The binder covers a mostly helical surface of a winged helix-turn-helix transcriptional regulator from Halobacteria, where hydrophobic side chains lie among charged ones beside a short leucine-rich loop.

Target sequence: MNQSTDAVADLAPSAKLVYKVLEHHGQLTQKQIAEESLLPARTVRHALSELEDVDAVDERIHFADARQRLYELN

Starting nanobody (VHH): DVQLVESGGGSVQAGGSLRLSCAASGRTGSITTMAWFRQAPGKEREFVVAIALSYGPASYADSVKGRFTISVDNAKDTVYLQMNSLKPEDTAVYYCAAAARVSPSSPAVVYWGLGTQVTVSS

Predicted starting complex, target first:
């Protein structure tokens, strides 16, 4: 079932770009997403919020460094 | 390694158009994303547009939406920036950037071109 993929099609282009980056690379921090996408940090944060709102990504605390969050597709 | 060469810059009057090119060479198969940035004198470098090369969407800065269009020629490893309705505020050195990853476990490396000057006079 590809509910998240269908919902992502209606999101802003920046959210779709971030989705593609995660699809290719699996699990990344917000900083790594910005590096891969070349998007500004603020744009990445907004894109991740949009993706979270449609349950397309999961956020996890980095077990080795609790100050960081890891993102991956659901 | 990846090398990026911009071209197409120049001078134009407000309302005019220019088309920039960025040709990538080297290990271009490792590039996932390309982008344009710009830097006006005395200002910080500013994001313009990014695009995923495997036909992902392009994401534009609000200041250029509707006026600038990015396109990709994968056969030539080249991206283009069509700039229409140019304003004096668009005057800047325009830089091409590419993000490449050597392996899935390594950080992306960002490569930059040397830039091409765009001057828009009123």
């Amino acid at each position: 079932m590809n509910q998240s993929t269908d919902a992502v099609a209606d999101l802003a282009p920046s959210a779709k770009l971030v989705y593609k980056v995660l699809e290719h690379h699996g699990q990344l921090t917000q900083k790594q997403i910005a590096e891969e996408s070349l998007l500004p940090a603020r744009t990445v944060r907004h894109a991740l919020s949009e993706l979270e709102d449609v349950d397309a990504v999961d956020e996890r605390i980095h077990f080795a460094d609790a100050r960081q969050r890891l993102y991956e597709l659901n | 390694d990846v090398q990026l060469v911009e071209s197409g810059g120049g001078s134009v009057q407000a309302g005019g158009s220019l088309r920039l090119s960025c040709a990538a060479s080297g290990r271009t198969g490792s590039i996932t994303t390309m982008a344009w940035f710009r830097q006006a004198p005395g200002k910080e470098r500013e994001f313009v547009v990014a695009i995923a090369l495997s036909y992902g969407p392009a994401s534009y800065a609000d200041s250029v939406k509707g006026r600038f269009t990015i396109s990709v020629d994968n056969a030539k490893d080249t991206v283009y920036l069509q700039m229409n309705s140019l304003k004096p505020e668009d005057t800047a050195v325009y830089y091409c950037a590419a993000a490449a990853r050597v392996s899935p476990s390594s950080p992306a490396v960002v490569y930059w071109g040397l830039g091409t000057q765009v001057t828009v006079s009123s």

Residues are numbered sequentially along each chain, not by an antibody scheme. All structures and outcomes come from comparing computed models, not from measurement. Each variant is made from the template, the best design so far.

Should the A52L variant, in CDR2, be considered a downgrade from the starting design?

No, it is a predicted upgrade and becomes the template. Alanine only grazes target L17, whereas leucine rests against both L17 and K20. The longer side chain probably reaches nonpolar surface that a methyl group leaves uncovered.

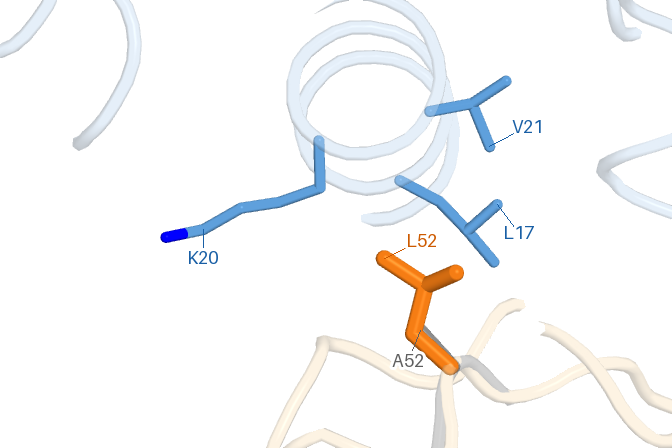
A52L beside target L17, K20 and V21, with the old side chain gray, the new one orange and target residues blue. These views use one predicted model apiece and draw its polar contacts as dashes; only those that persist from model to model count as bonds in the text.

What do T33F and A35I in CDR1, with P57M in CDR2, mean for target engagement?

Much weaker engagement is predicted. In the template, binder T33 hydrogen-bonds to the backbone of target E36 and touches S37 and L38. Binder A35 also meets L38, while P57 covers target P13, K16 and L17. The variant has no reliable placement, perhaps because of added bulk and the missing hydroxyl.

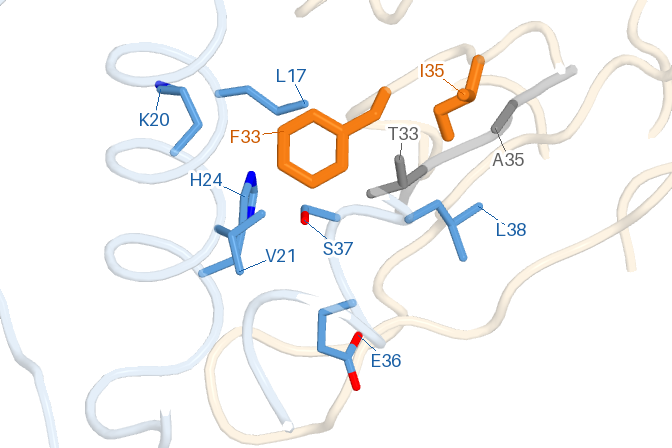
T33F and A35I near target E36, S37 and L38.

Are I51L and S59V, both in CDR2, likely to hurt the interaction?

No, the modelled interaction stays about the same, and the template is kept. Binder position 51 loses a faint contact with target L17. Serine 59 touches only target S14, while valine adds P13, L17 and L39. Binder Y55 gains target K16, but P57 loses K16 and L17, so gains and losses may cancel.

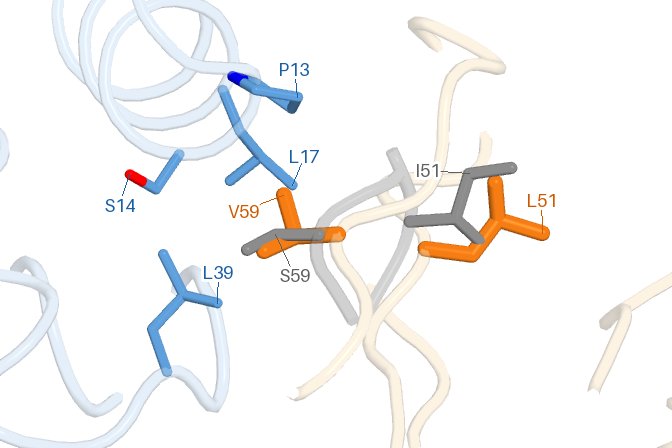
S59V and I51L with target P13, S14, L17 and L39.

Is the variant with T32S in CDR1, A50P in CDR2 and R101N in CDR3 a downgrade?

Yes, a large predicted downgrade, with no dependable pose. Binder T32 and A50 only brush the target, but R101 hydrogen-bonds to target H25 and forms a salt bridge with E36. Asparagine lacks that charge and reach, though proline could also distort the binder's backbone.

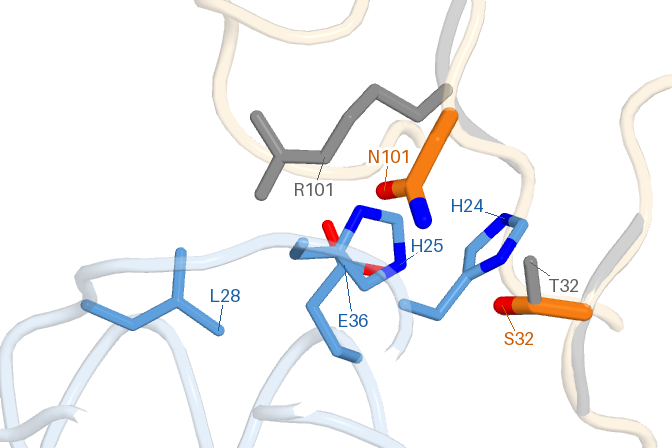
R101N and T32S, overlaid on the template's pose, near target H24, H25 and E36.

How should P57I in CDR2 and V110L in CDR3 affect engagement?

Stronger engagement is predicted, and both enter the template. Isoleucine keeps proline's contacts with target K16 and L17 but gives up P13, while leucine touches target L38 more lightly than valine does. These contacts do not explain the gain.

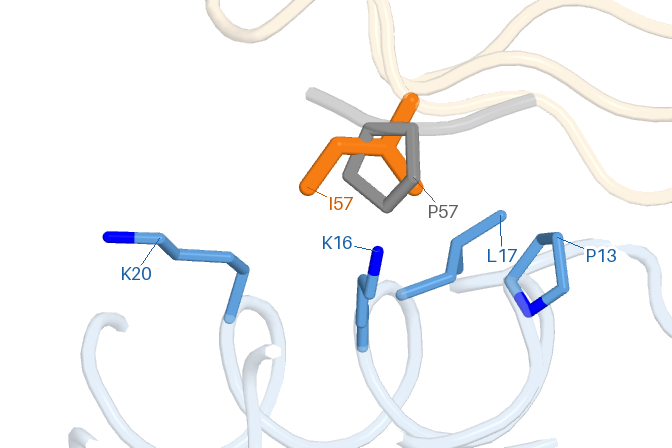
P57I beside target P13, K16, L17 and K20.

Is T28I, in CDR1, likely to harm the interaction?

Yes, it is predicted to hurt and is not kept. Neither side chain makes lasting contact with the target. The backbone of binder A108 gains a hydrogen bond to target E36, which leaves the decline unexplained.

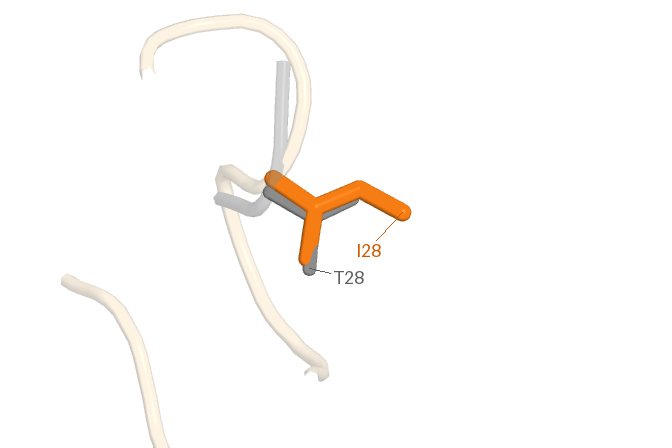
T28I, with no target residue close enough to draw.

Would T33R with L110N be a step down from the template?

Yes, a long step down in the prediction, with no settled pose. Arginine replaces the compact threonine bonded to the backbone of target E36, and asparagine replaces a leucine lightly touching target L38. Crowding at the first site or polarity at the second could be responsible.

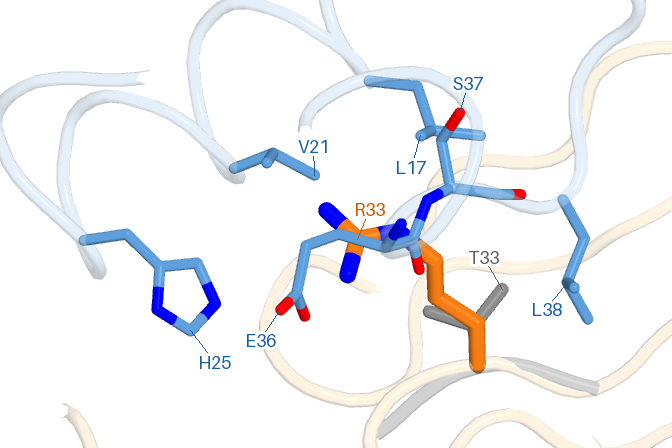
T33R, overlaid on the template's pose, near target E36, S37 and L38.

What happens to engagement with T33V, L52D and the CDR3 mutation S105R?

It is expected to weaken sharply, and the binder cannot be placed reliably. Valine has threonine's shape but lacks the hydroxyl to bond with target E36. Aspartate brings charge to where leucine meets target L17, K20 and V21. Either looks costly, although a role for binder position 105, previously without stable contact, cannot be excluded.

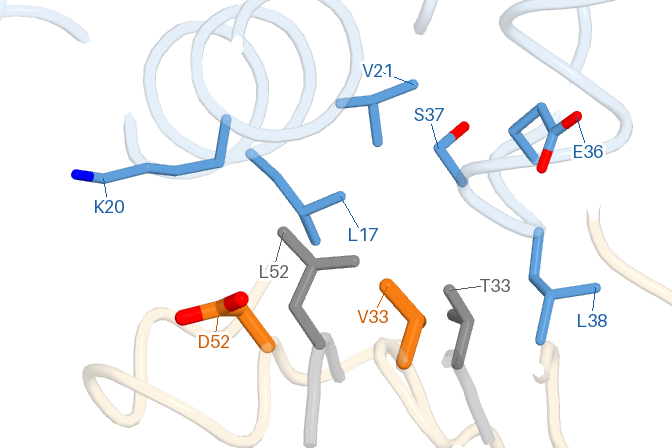
T33V and L52D with target L17, K20, V21, E36, S37 and L38.

Is I31P in CDR1, together with A99L and A100V in CDR3, likely to hurt?

No, the set is predicted to help, and all three join the template. Binder position 99 trades contact with target L38 for E36, while positions 31 and 100 make no consistent contact before or after. Binder L110 now settles against target L38, and R101 loses its hydrogen bond to target H25. CDR3 may fit better overall, but no single mutation can take the credit.

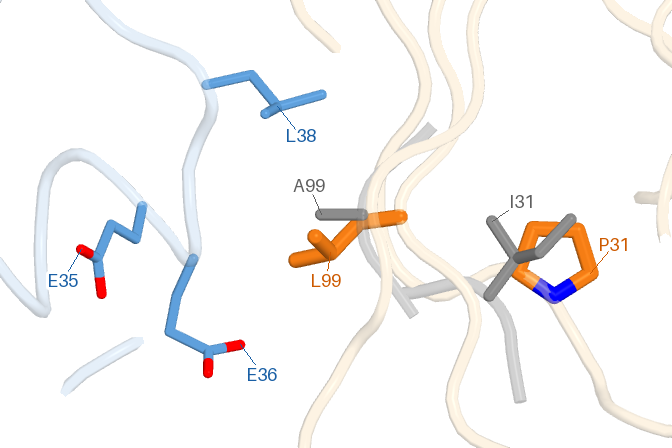
A99L and I31P with target E35, E36 and L38.

Does L110W count as a downgrade?

Yes, a severe predicted one. Binder L110 lies against target L38, whereas the tryptophan variant finds no convincing pose. Both residues are hydrophobic, so the size or shape of the ring is the likelier problem.

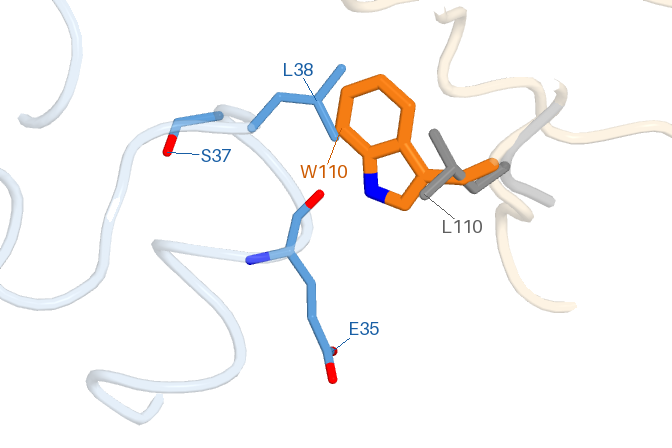
L110W, overlaid on the template's pose, near target E35, S37 and L38.

What follows for engagement from L52R and Y55L in CDR2, plus L99Y?

Far weaker engagement is predicted, with no trustworthy placement. In the template, L52 meets target L17 and V21, Y55 meets target K20, and L99 meets target E36. Charge at the first site, a lost ring at the second and added bulk at the third may each disturb the packing.

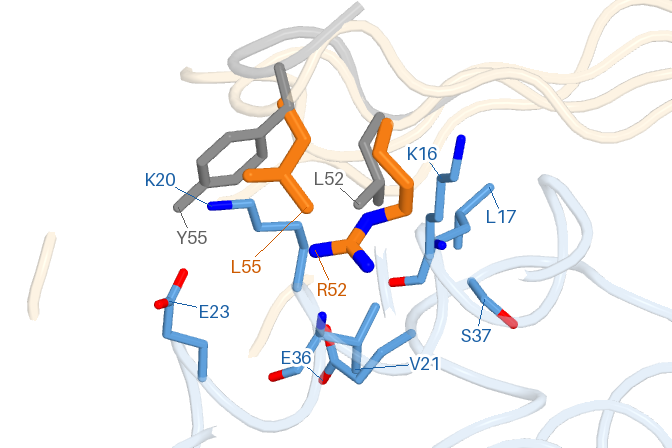
L52R and Y55L, overlaid on the template's pose, near target L17, K20 and V21.

Would L52N with I57P damage the interaction?

Yes, the predicted damage is heavy, and the pose becomes uncertain. Asparagine offers target L17 and V21 a polar amide in place of leucine, while proline removes the isoleucine spanning target K16, L17 and K20. Earlier templates accommodate P57, which casts suspicion on L52N without isolating it.

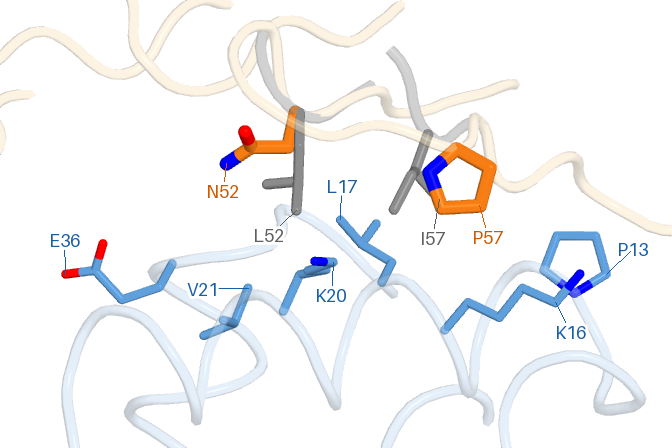
I57P and L52N with target K16, L17, K20 and V21.

Should the T33H, Y55W and S59Q variant be considered a downgrade?

Yes, a major predicted downgrade. The original residues meet target E36 through L38, K20 and S14, respectively, and the variant has no clear pose. Every replacement is larger, so crowding is plausible at any of these sites.

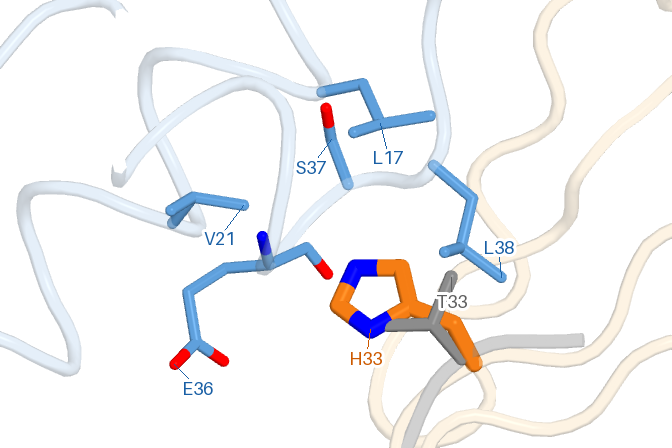
T33H, overlaid on the template's pose, near target E36, S37 and L38.

What does L52R alone do to engagement?

Predicted engagement falls steeply, leaving no reliable pose. Leucine's partners, target L17 and V21, are nonpolar and probably make poor neighbours for a long, charged side chain. This mutation is enough for a large loss without Y55L or L99Y.

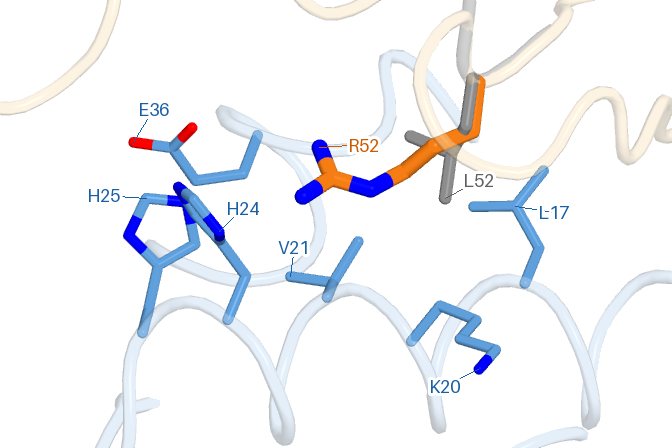
L52R, overlaid on the template's pose, near target L17, K20 and V21.

Is L52I likely to hurt the interaction?

Yes, it is predicted to hurt greatly. Isoleucine keeps the contact with target L17 but loses V21. Since it matches leucine in size and branches closer to the backbone, shape appears to matter here as well as hydrophobicity.

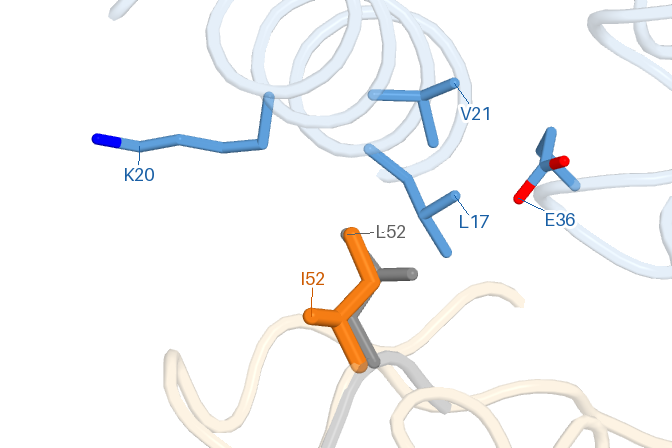
L52I beside target L17, K20, V21 and E36.

Is L52F with I57F a step backward?

Yes, a big one in the modelled outcome, with no well-defined placement. The template's two aliphatic side chains together cover target K16, L17, K20 and V21. Rigid aromatic rings may fit this helix poorly, though the two effects cannot be separated.

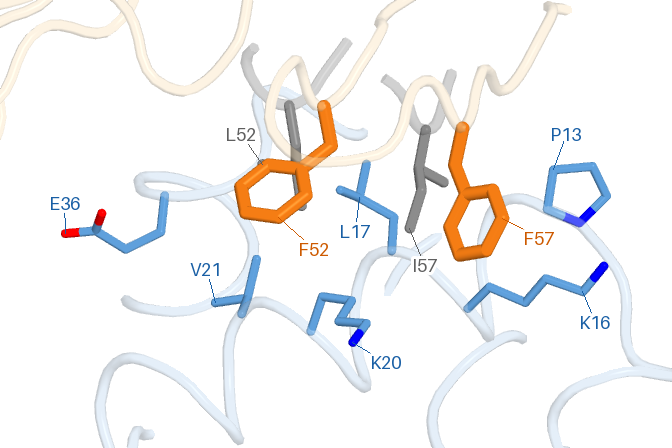
L52F and I57F with target K16, L17, K20 and V21.

How does I57L bear on engagement?

Essentially no change is predicted, so the template keeps isoleucine. Leucine retains target K16 and L17 while losing K20, suggesting that this last contact is dispensable. Branching seems to matter less here than at binder position 52.

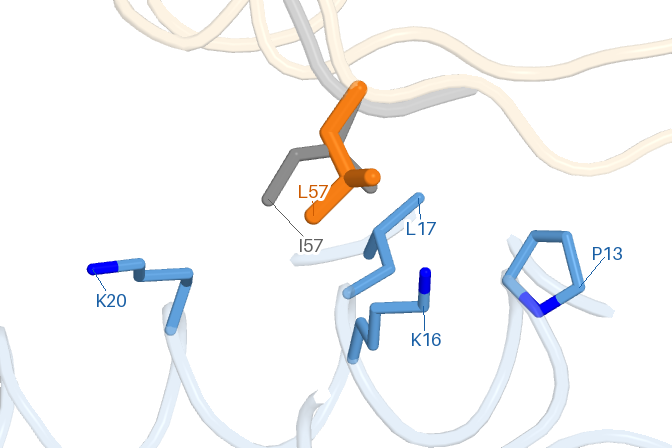
I57L beside target P13, K16, L17 and K20.

Is A35V likely to impair the interaction?

Yes, it is expected to impair it badly. Binder A35 sits against target L38, and with valine there is no secure pose. Two extra methyl groups may be more than the space allows, which also fits the variant containing A35I.

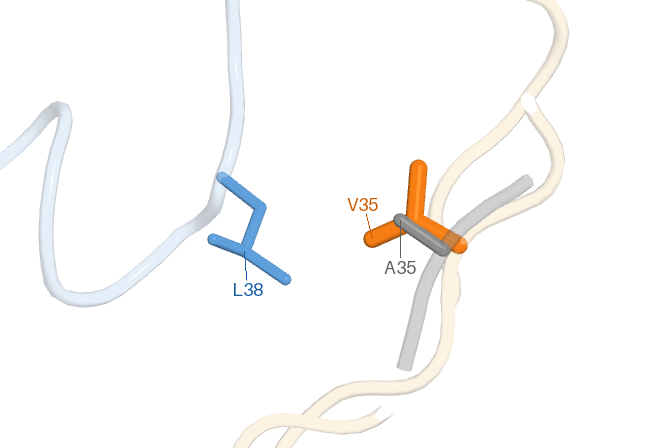
A35V beside target L38.

Would S59R be a downgrade from the template?

Yes, a large predicted downgrade. Serine rests against target S14, while the arginine variant cannot be positioned with confidence. Valine is tolerated here in an earlier variant, so length or charge is a likelier cause than the lost hydroxyl.

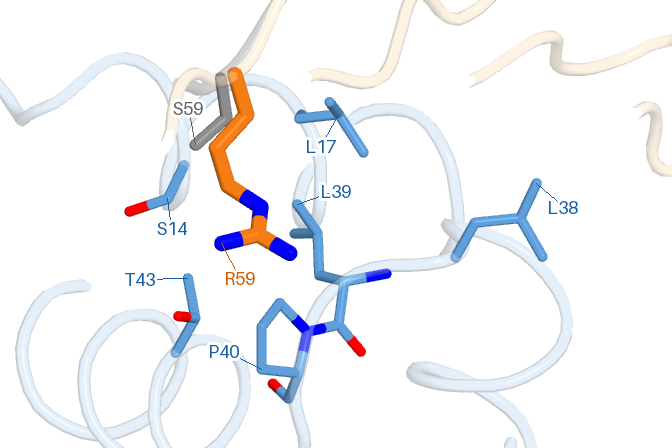
S59R, overlaid on the template's pose, near target S14, L17, L39 and T43.

Which design comes out best overall?

It carries I31P, A52L, P57I, A99L, A100V and V110L. It is predicted to be far better than the start, with moderate confidence in its modelled interface.

Final sequence: DVQLVESGGGSVQAGGSLRLSCAASGRTGSPTTMAWFRQAPGKEREFVVAILLSYGIASYADSVKGRFTISVDNAKDTVYLQMNSLKPEDTAVYYCAALVRVSPSSPAVLYWGLGTQVTVSS

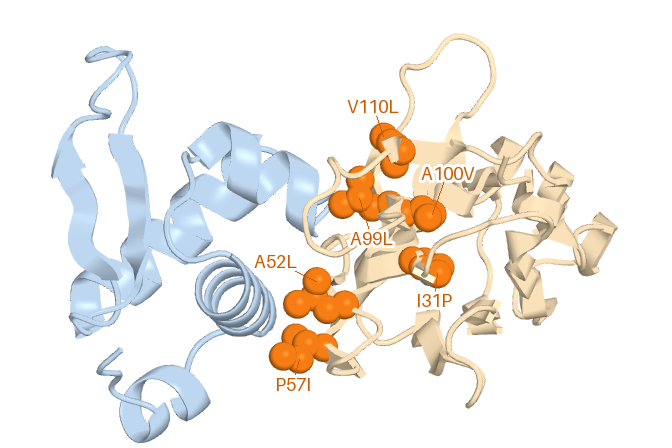
The final complex, with the target pale blue, the binder pale orange and side chains that differ from the start as orange spheres.

What does this target want from a binder?

The predictions favor closely fitted aliphatic side chains along the target helix carrying K16, L17, K20 and V21. Leucine at binder position 52 has the clearest support, while position 57 accepts isoleucine or leucine, and Y55 lies against target K20.

Around target L38, they favor a binder with threonine at 33 to bond with the backbone of target E36, a small alanine at 35 and a medium hydrophobic residue at 110. Binder L99 and the salt bridge from R101 engage target E36, and framework F47 covers target L39 and P40, although none of these three is tested alone. A short side chain suits binder position 59.

The predictions disfavor arginine or isoleucine at 52, valine at 35, tryptophan at 110 and arginine at 59. On the weaker evidence of combined mutations, they also argue against replacing T33 or putting aspartate, asparagine or phenylalanine at 52.